# Reading a minibinder's interface with a GCN5 family acetyltransferase

The surface covered by this binder, on a GCN5 family acetyltransferase from Vibrionaceae, spans a helix, neighbouring strands and loops. It is rich in lysine and arginine, with leucine and tyrosine among them.

Target sequence: MGGESMKKLTTITYLAASRKDLNYHLEQLKPAFAGSDCPKSEWLEMVSRVKSGEAALYVIKSKGVLLRFVGRVIDGAYHINAMCGKGLHQAAPLIIQRCLAMGYQSITYSTYRLGMGRILAGFGFELDKLVTPTERRYLLDLGGVYG

Starting binder, 71 residues: MFKLNLSKEEIEQIFLMILEEFEEFVNEIADSISKEDSHKVYKLKEKIEEYLFDKFIENFFPELVDDDENQ

The predicted pose of the binder on its target:
Amino acid sequence: MGGESMKKLTTITYLAASRKDLNYHLEQLKPAFAGSDCPKSEWLEMVSRVKSGEAALYVIKSKGVLLRFVGRVIDGAYHINAMCGKGLHQAAPLIIQRCLAMGYQSITYSTYRLGMGRILAGFGFELDKLVTPTERRYLLDLGGVYG
Amino acid sequence: MFKLNLSKEEIEQIFLMILEEFEEFVNEIADSISKEDSHKVYKLKEKIEEYLFDKFIENFFPELVDDDENQ
């Protein structure tokens, strides 16, 4: 029942580095780093990657959904560097479907949020490694062209 | 009040066009005020958009508004 209504009127917008509201959107991603030893430094690194075009910033909007994420492709995997907002349960299948359509081998997501593992396990993600004592990387194997 | 003979796809396109025009208008306002105040305007824009998505789906796609308690 729910998947059809979520897909209608869902916008996934690439936020180009030239946008007038770019800095507003980037500031909304600061909470993604609230567990880091160096949250401002990591946020600035993300900002630099978005402004250089190395990473892409997206916003997903729909009823009950306002979610931003920054990601980039690394060796056939789509790596999500930061994510903030609401509606992840509704948005995650859309993100997964687009990564499948692009042929990526996997999706990785690094986060400082301790409760995220339970949510991600519902979509098939598994803990890949502890990047630091406070940062965890999760992986979803997509079985793409190289895997 | 008026009855429109538009497909659901055409209605979606009109809604998205309105959101795009709203964004352009907000950008014009943001250009004419301080950087600090522009962030308040962008935040207000987002709240308005959340409201518009909610109401637009309720009014034009009521079959998609499933009620866990009722039909």

The binder meets the target with two helices and a trailing loop. Each mutant is made from, and compared with, the best design so far, called the current lead. All complexes here are computer models, and the binding outcomes are predicted from them rather than measured.

## N27→D and Y42→N

What happens when helix 1 gains an acid and helix 2 loses an aromatic ring?

Prediction: Computed binding drops sharply. In the starting design, N27 rests against target K20, and Y42 against target D21 and Y24. The mutant cannot be placed reliably, and neither mutation can be blamed alone.

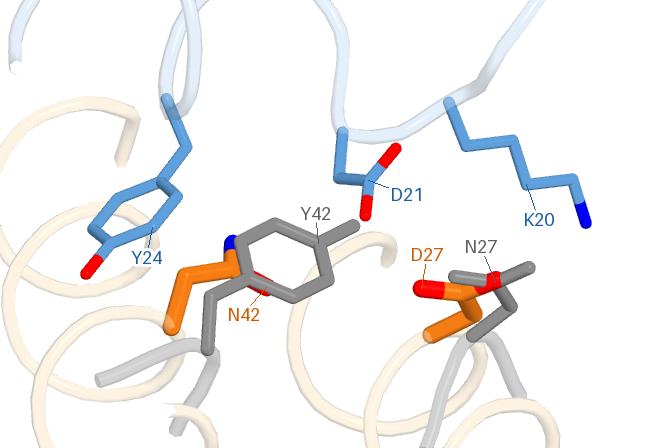
Y42→N and N27→D, with old side chains gray, new ones orange, and target K20, D21 and Y24 blue. Dashes in these pictures mark polar contacts in a single prediction; the text goes by what most predictions agree on, which may be fewer bonds.

## E50→D and F53→A

How does helix 2 respond to shortening both side chains?

Prediction: The modelled interaction gets much weaker, with no dependable arrangement. E50 normally pairs with target K86, while F53 lies against target L9, K61 and S62. Alanine probably cannot fill the ring's space.

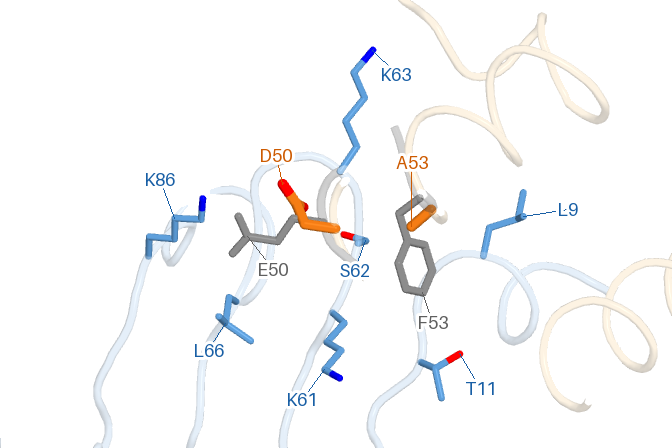
F53→A and E50→D beside target L9, K61, S62 and K86.

## K43→D and E46→H

What follows from changing these charges on helix 2?

Prediction: Computed binding falls steeply, leaving the binder's placement uncertain. Both original residues touch target Y24, and E46 also hydrogen-bonds to it and forms a salt bridge with target R68. Histidine, usually neutral, is unlikely to replace that bridge.

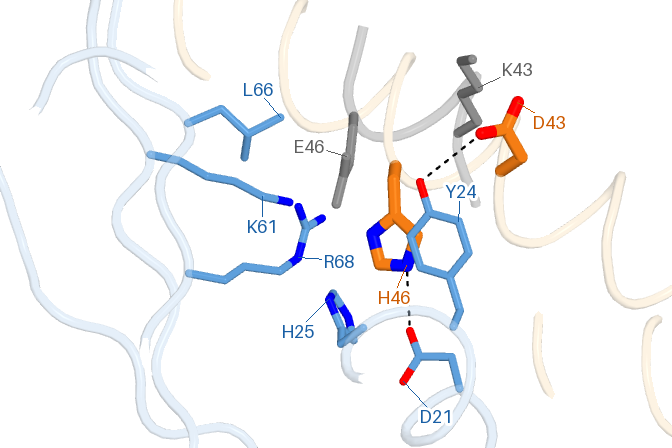
E46→H and K43→D near target Y24, L66 and R68.

## E23→A and D66→R

What if helix 1 and the loop each give up an acid?

Prediction: A far weaker modelled interaction results, without a trustworthy complex. In the current lead, E23 pairs with target R19, and D66 has no lasting partner. Both mutations make the binder less negative, which may suit this basic surface poorly.

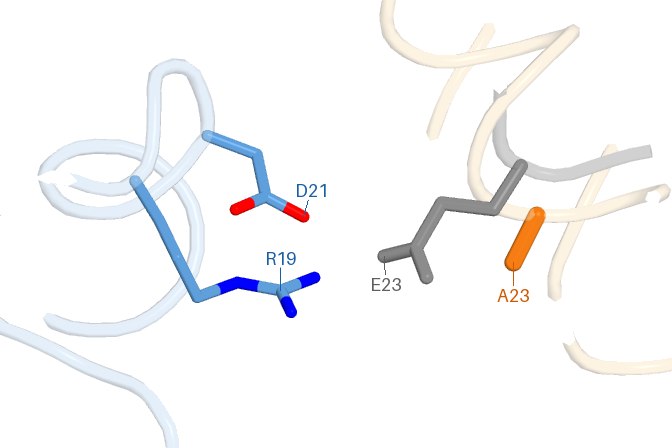
E23→A beside target R19 and D21.

## K43→A and I57→T

What do smaller residues toward either end of helix 2 do?

Prediction: Computed binding goes up greatly, and this mutant becomes the current lead. A43 still touches target Y24, while T57 keeps target K63 but leaves L9. Binder F53 gains target T11, and binder D54 loses its bridge to target K63. Removing a positive charge may help, though neither mutation is tested alone.

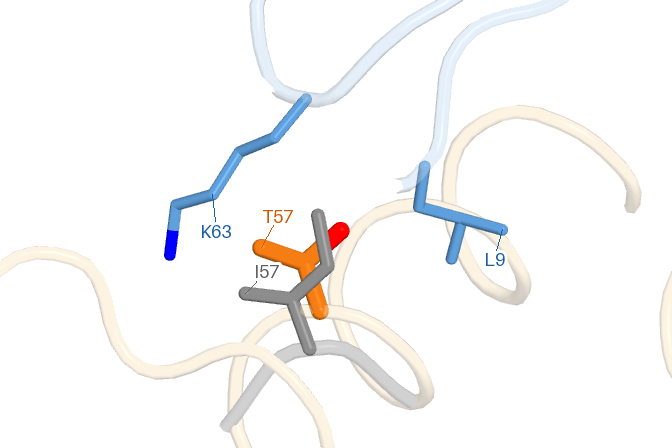
I57→T with target L9 and K63.

## K45→F and F56→A

Does it matter where helix 2 carries a phenylalanine?

Prediction: Computed binding is essentially unchanged, so the current lead stays. F45 sheds lysine's proximity to the positive target R19 and K61, but also its salt bridge to target D21. A56 only grazes target L9. Gains and losses may cancel.

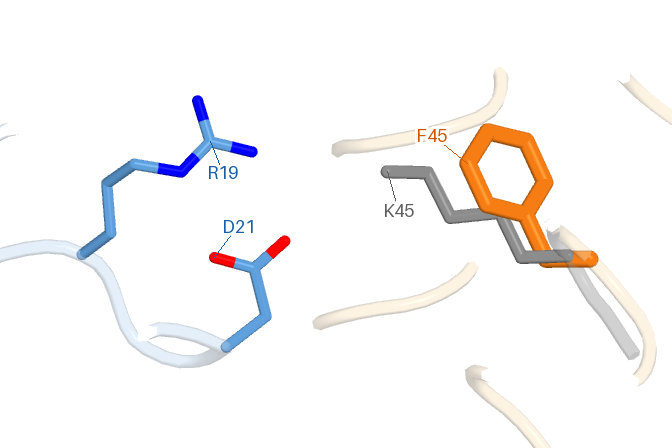
K45→F near target R19 and D21.

## E46→D and F56→V

How do a shorter acid and a smaller hydrophobic residue fare on helix 2?

Prediction: The modelled interaction gets stronger, and both mutations carry forward. D46 preserves the contacts with target Y24, L66 and R68, and V56 still reaches target L9. The benefit may arise elsewhere, since binder H39, D54 and L64 gain contacts with target E27, the G64 backbone and K7, respectively.

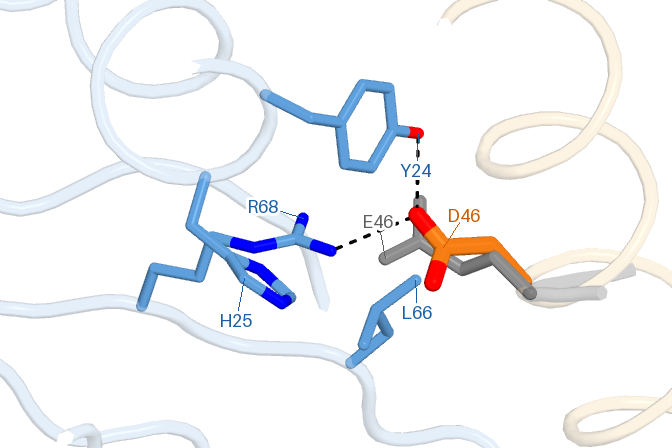
E46→D among target Y24, H25, L66 and R68.

## E21→G and D31→S

What comes of removing two acids from helix 1?

Prediction: Computed binding holds level, and the current lead is kept. Binder position 21 has no stable contact either way. S31 gives up the salt bridge to target K20, suggesting that this pairing is dispensable.

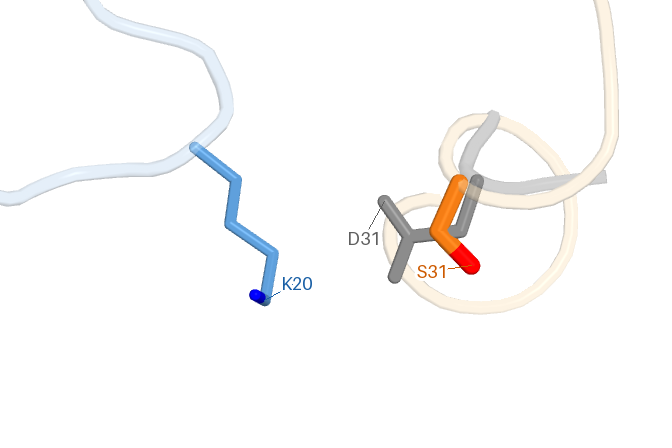
D31→S beside target K20.

## E12→R and F53→P

What about a charge reversal in helix 1 with a proline in helix 2?

Prediction: Computed binding plunges, and no reliable complex emerges. E12 and F53 both lean on target L9 in the current lead, with F53 also covering target T11, K61 and S62. Proline removes the ring and may distort the helix.

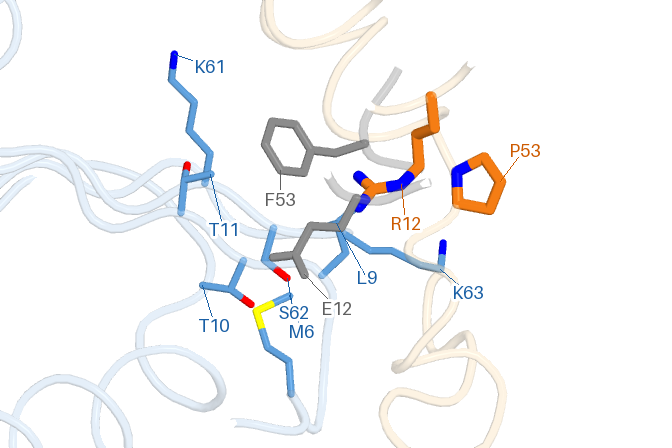
F53→P and E12→R, overlaid on the earlier design's position, near target L9, T11, K61 and S62.

## E50→A and F53→S

How does helix 2 fare with alanine and serine here?

Prediction: The modelled interaction weakens greatly. A50 loses the bridge to target K86, and S53 meets target L66 instead of the ring's former partners. The binder shifts, taking its E12 and F15 off target L9, so the ring may help hold it in place.

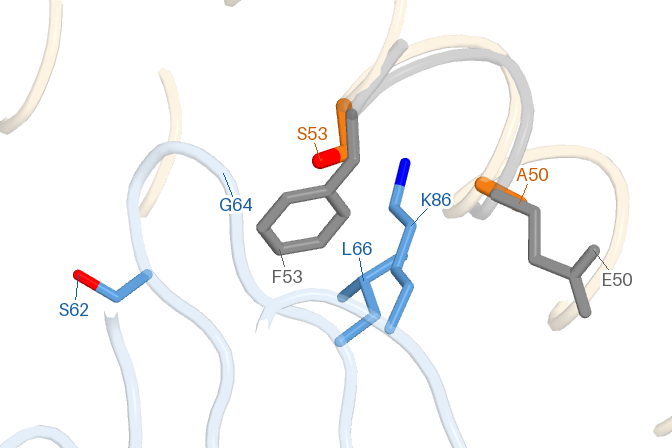
F53→S and E50→A, with the old binder overlaid on the new position, near target S62, G64, L66 and K86.

## K45→Y and E49→D

What do these mutations, a turn apart on helix 2, produce?

Prediction: Computed binding goes down by a wide margin. Y45 scarcely reaches target K61, where lysine brings a like charge close, and D49 retains the salt bridge to that same residue. These contacts do not explain the loss.

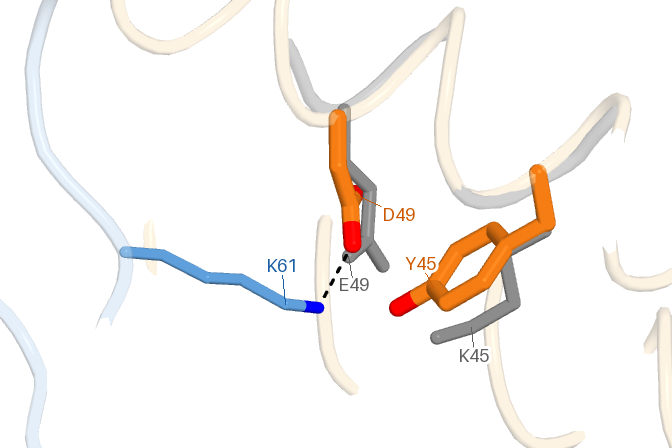
E49→D and K45→Y around target K61.

## D46→A and E49→Q

What if both of these central helix 2 acids become neutral?

Prediction: The modelled interaction becomes far weaker, with no credible placement. Neither replacement can form the original salt bridges, from D46 to target R68 and from E49 to target K61. Alanine also lacks a side-chain acceptor for hydrogen bonding with target Y24.

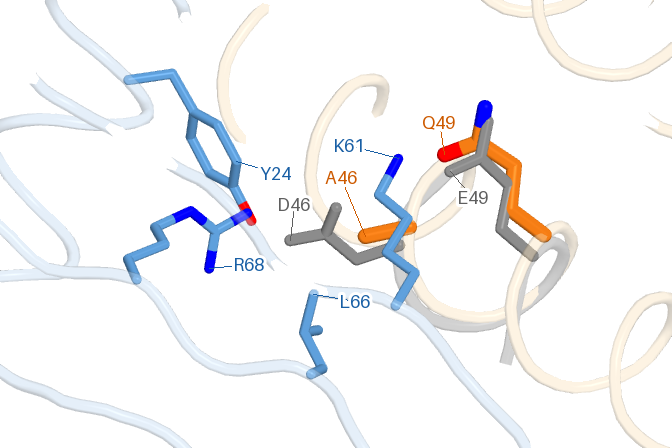
D46→A and E49→Q, overlaid on the earlier design's position, with target Y24, K61, L66 and R68.

## E58→R and D66→P

What happens with arginine late in helix 2 and proline in the loop?

Prediction: Computed binding goes up, making this the current lead. R58 trades a salt bridge with target K63 for contact between like charges, while position 66 still has no steady partner. However, binder D54 and E69 now pair with target K63, and binder E12 hydrogen-bonds to the backbone of target L9. These gains may outweigh the repulsion.

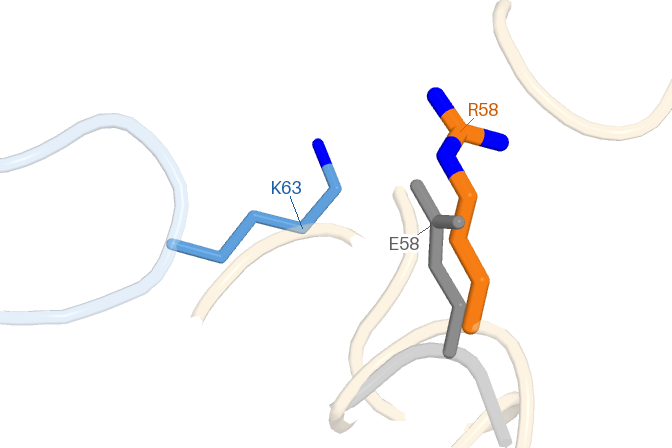
E58→R beside target K63.

## L16→V and F53→L

How does a smaller hydrophobic residue in each helix perform?

Prediction: The modelled interaction gets weaker. V16 loses a faint contact with target T11, and L53 keeps target K61 and S62 but misses L9. Leucine seems to span this patch less well than phenylalanine.

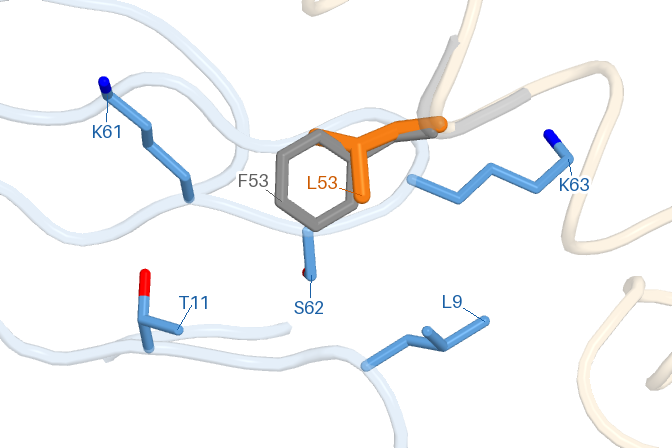
F53→L among target L9, T11, K61 and S62.

## E50→D and R58→K

What do two charge-preserving swaps on helix 2 change?

Prediction: Computed binding stays about the same, and neither is adopted. D50 keeps the bridge to target K86 but leaves target L66, while K58 sits against target K63 much as arginine does. This points to F53→A as the likelier cause of the earlier loss alongside E50→D.

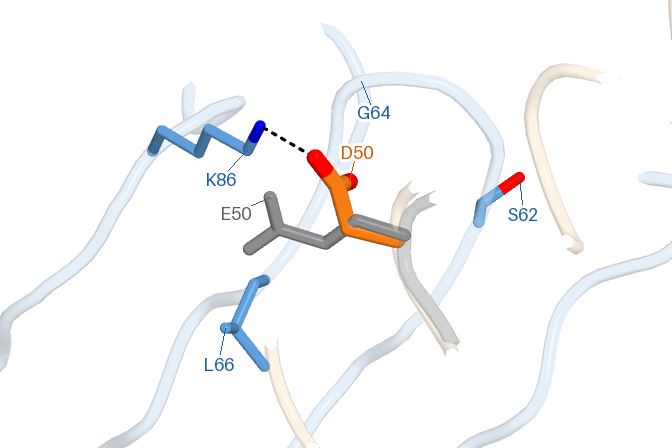
E50→D near target L66 and K86.

## D31→N and E50→P

What results from an amide in helix 1 and a proline within helix 2?

Prediction: Computed binding goes down. The salt bridges to target K20 and K86 disappear, leaving N31 brushing target K20 and P50 brushing target L66. Since serine is tolerated at binder position 31, proline's strain on the helix is a plausible cause.

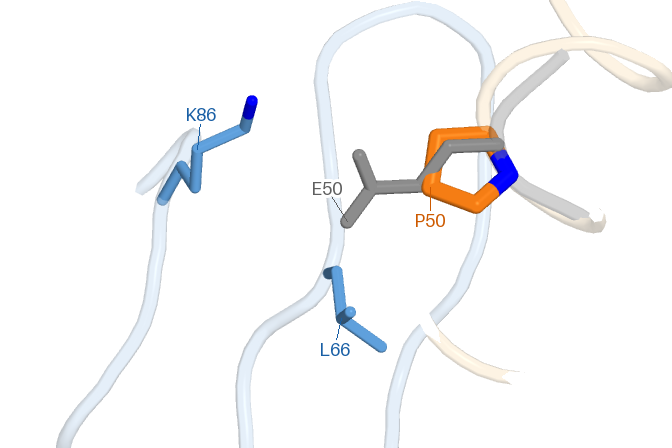
E50→P beside target L66 and K86.

## Y42→A and E50→L

What if helix 2 trades a ring for alanine and an acid for leucine?

Prediction: The modelled interaction is about as strong as before, and the current lead stands. A42 keeps target Y24 but loses D21. L50 lies against target G64, L66 and K86, so nonpolar contact may compensate for the missing salt bridge.

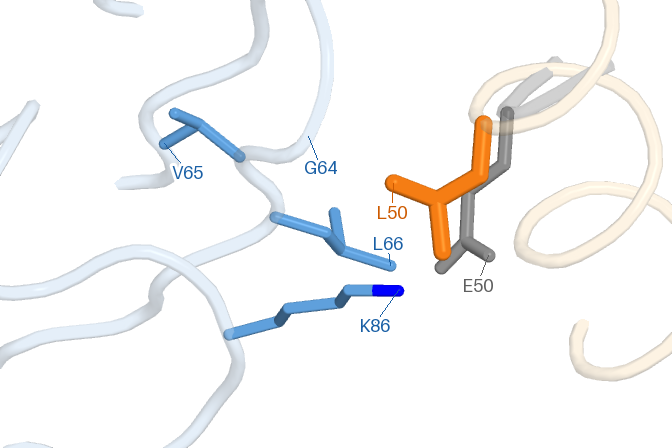
E50→L with target G64, V65, L66 and K86.

## The resulting design and what the target wants

The best design overall carries K43→A, E46→D, F56→V, I57→T, E58→R and D66→P, and its computed binding is far above the starting design's.

Final sequence: MFKLNLSKEEIEQIFLMILEEFEEFVNEIADSISKEDSHKVYALKDKIEEYLFDKVTRNFFPELVPDDENQ

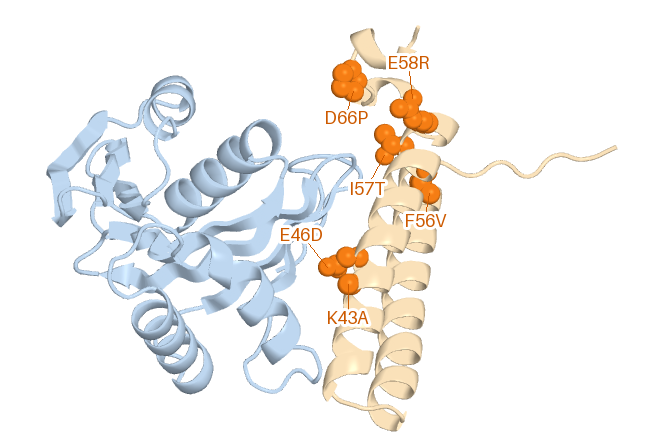
The whole final complex, with the target pale blue, the binder pale orange and side chains that differ from the start as orange spheres.

The predictions favor an interface carried by binder helix 2, although paired mutations make each position's role an inference. They favor phenylalanine at 53, spanning target L9, K61 and S62, since every mutant replacing it fares worse. They also favor an acid at 46, facing target Y24 and R68, and glutamate at 49, facing target K61. Glutamate at 23 on helix 1, opposite target R19, appears worth keeping.

Smaller side chains suit binder positions 43, 56 and 57. Position 50 accepts either acid or leucine, 42 accepts alanine, and 31 accepts serine, each in the combination tried. Position 58 can be positive where other binder acids pair with target K63. The predictions disfavor shrinking F53, neutralizing 46 and 49 together, and placing proline inside helix 2.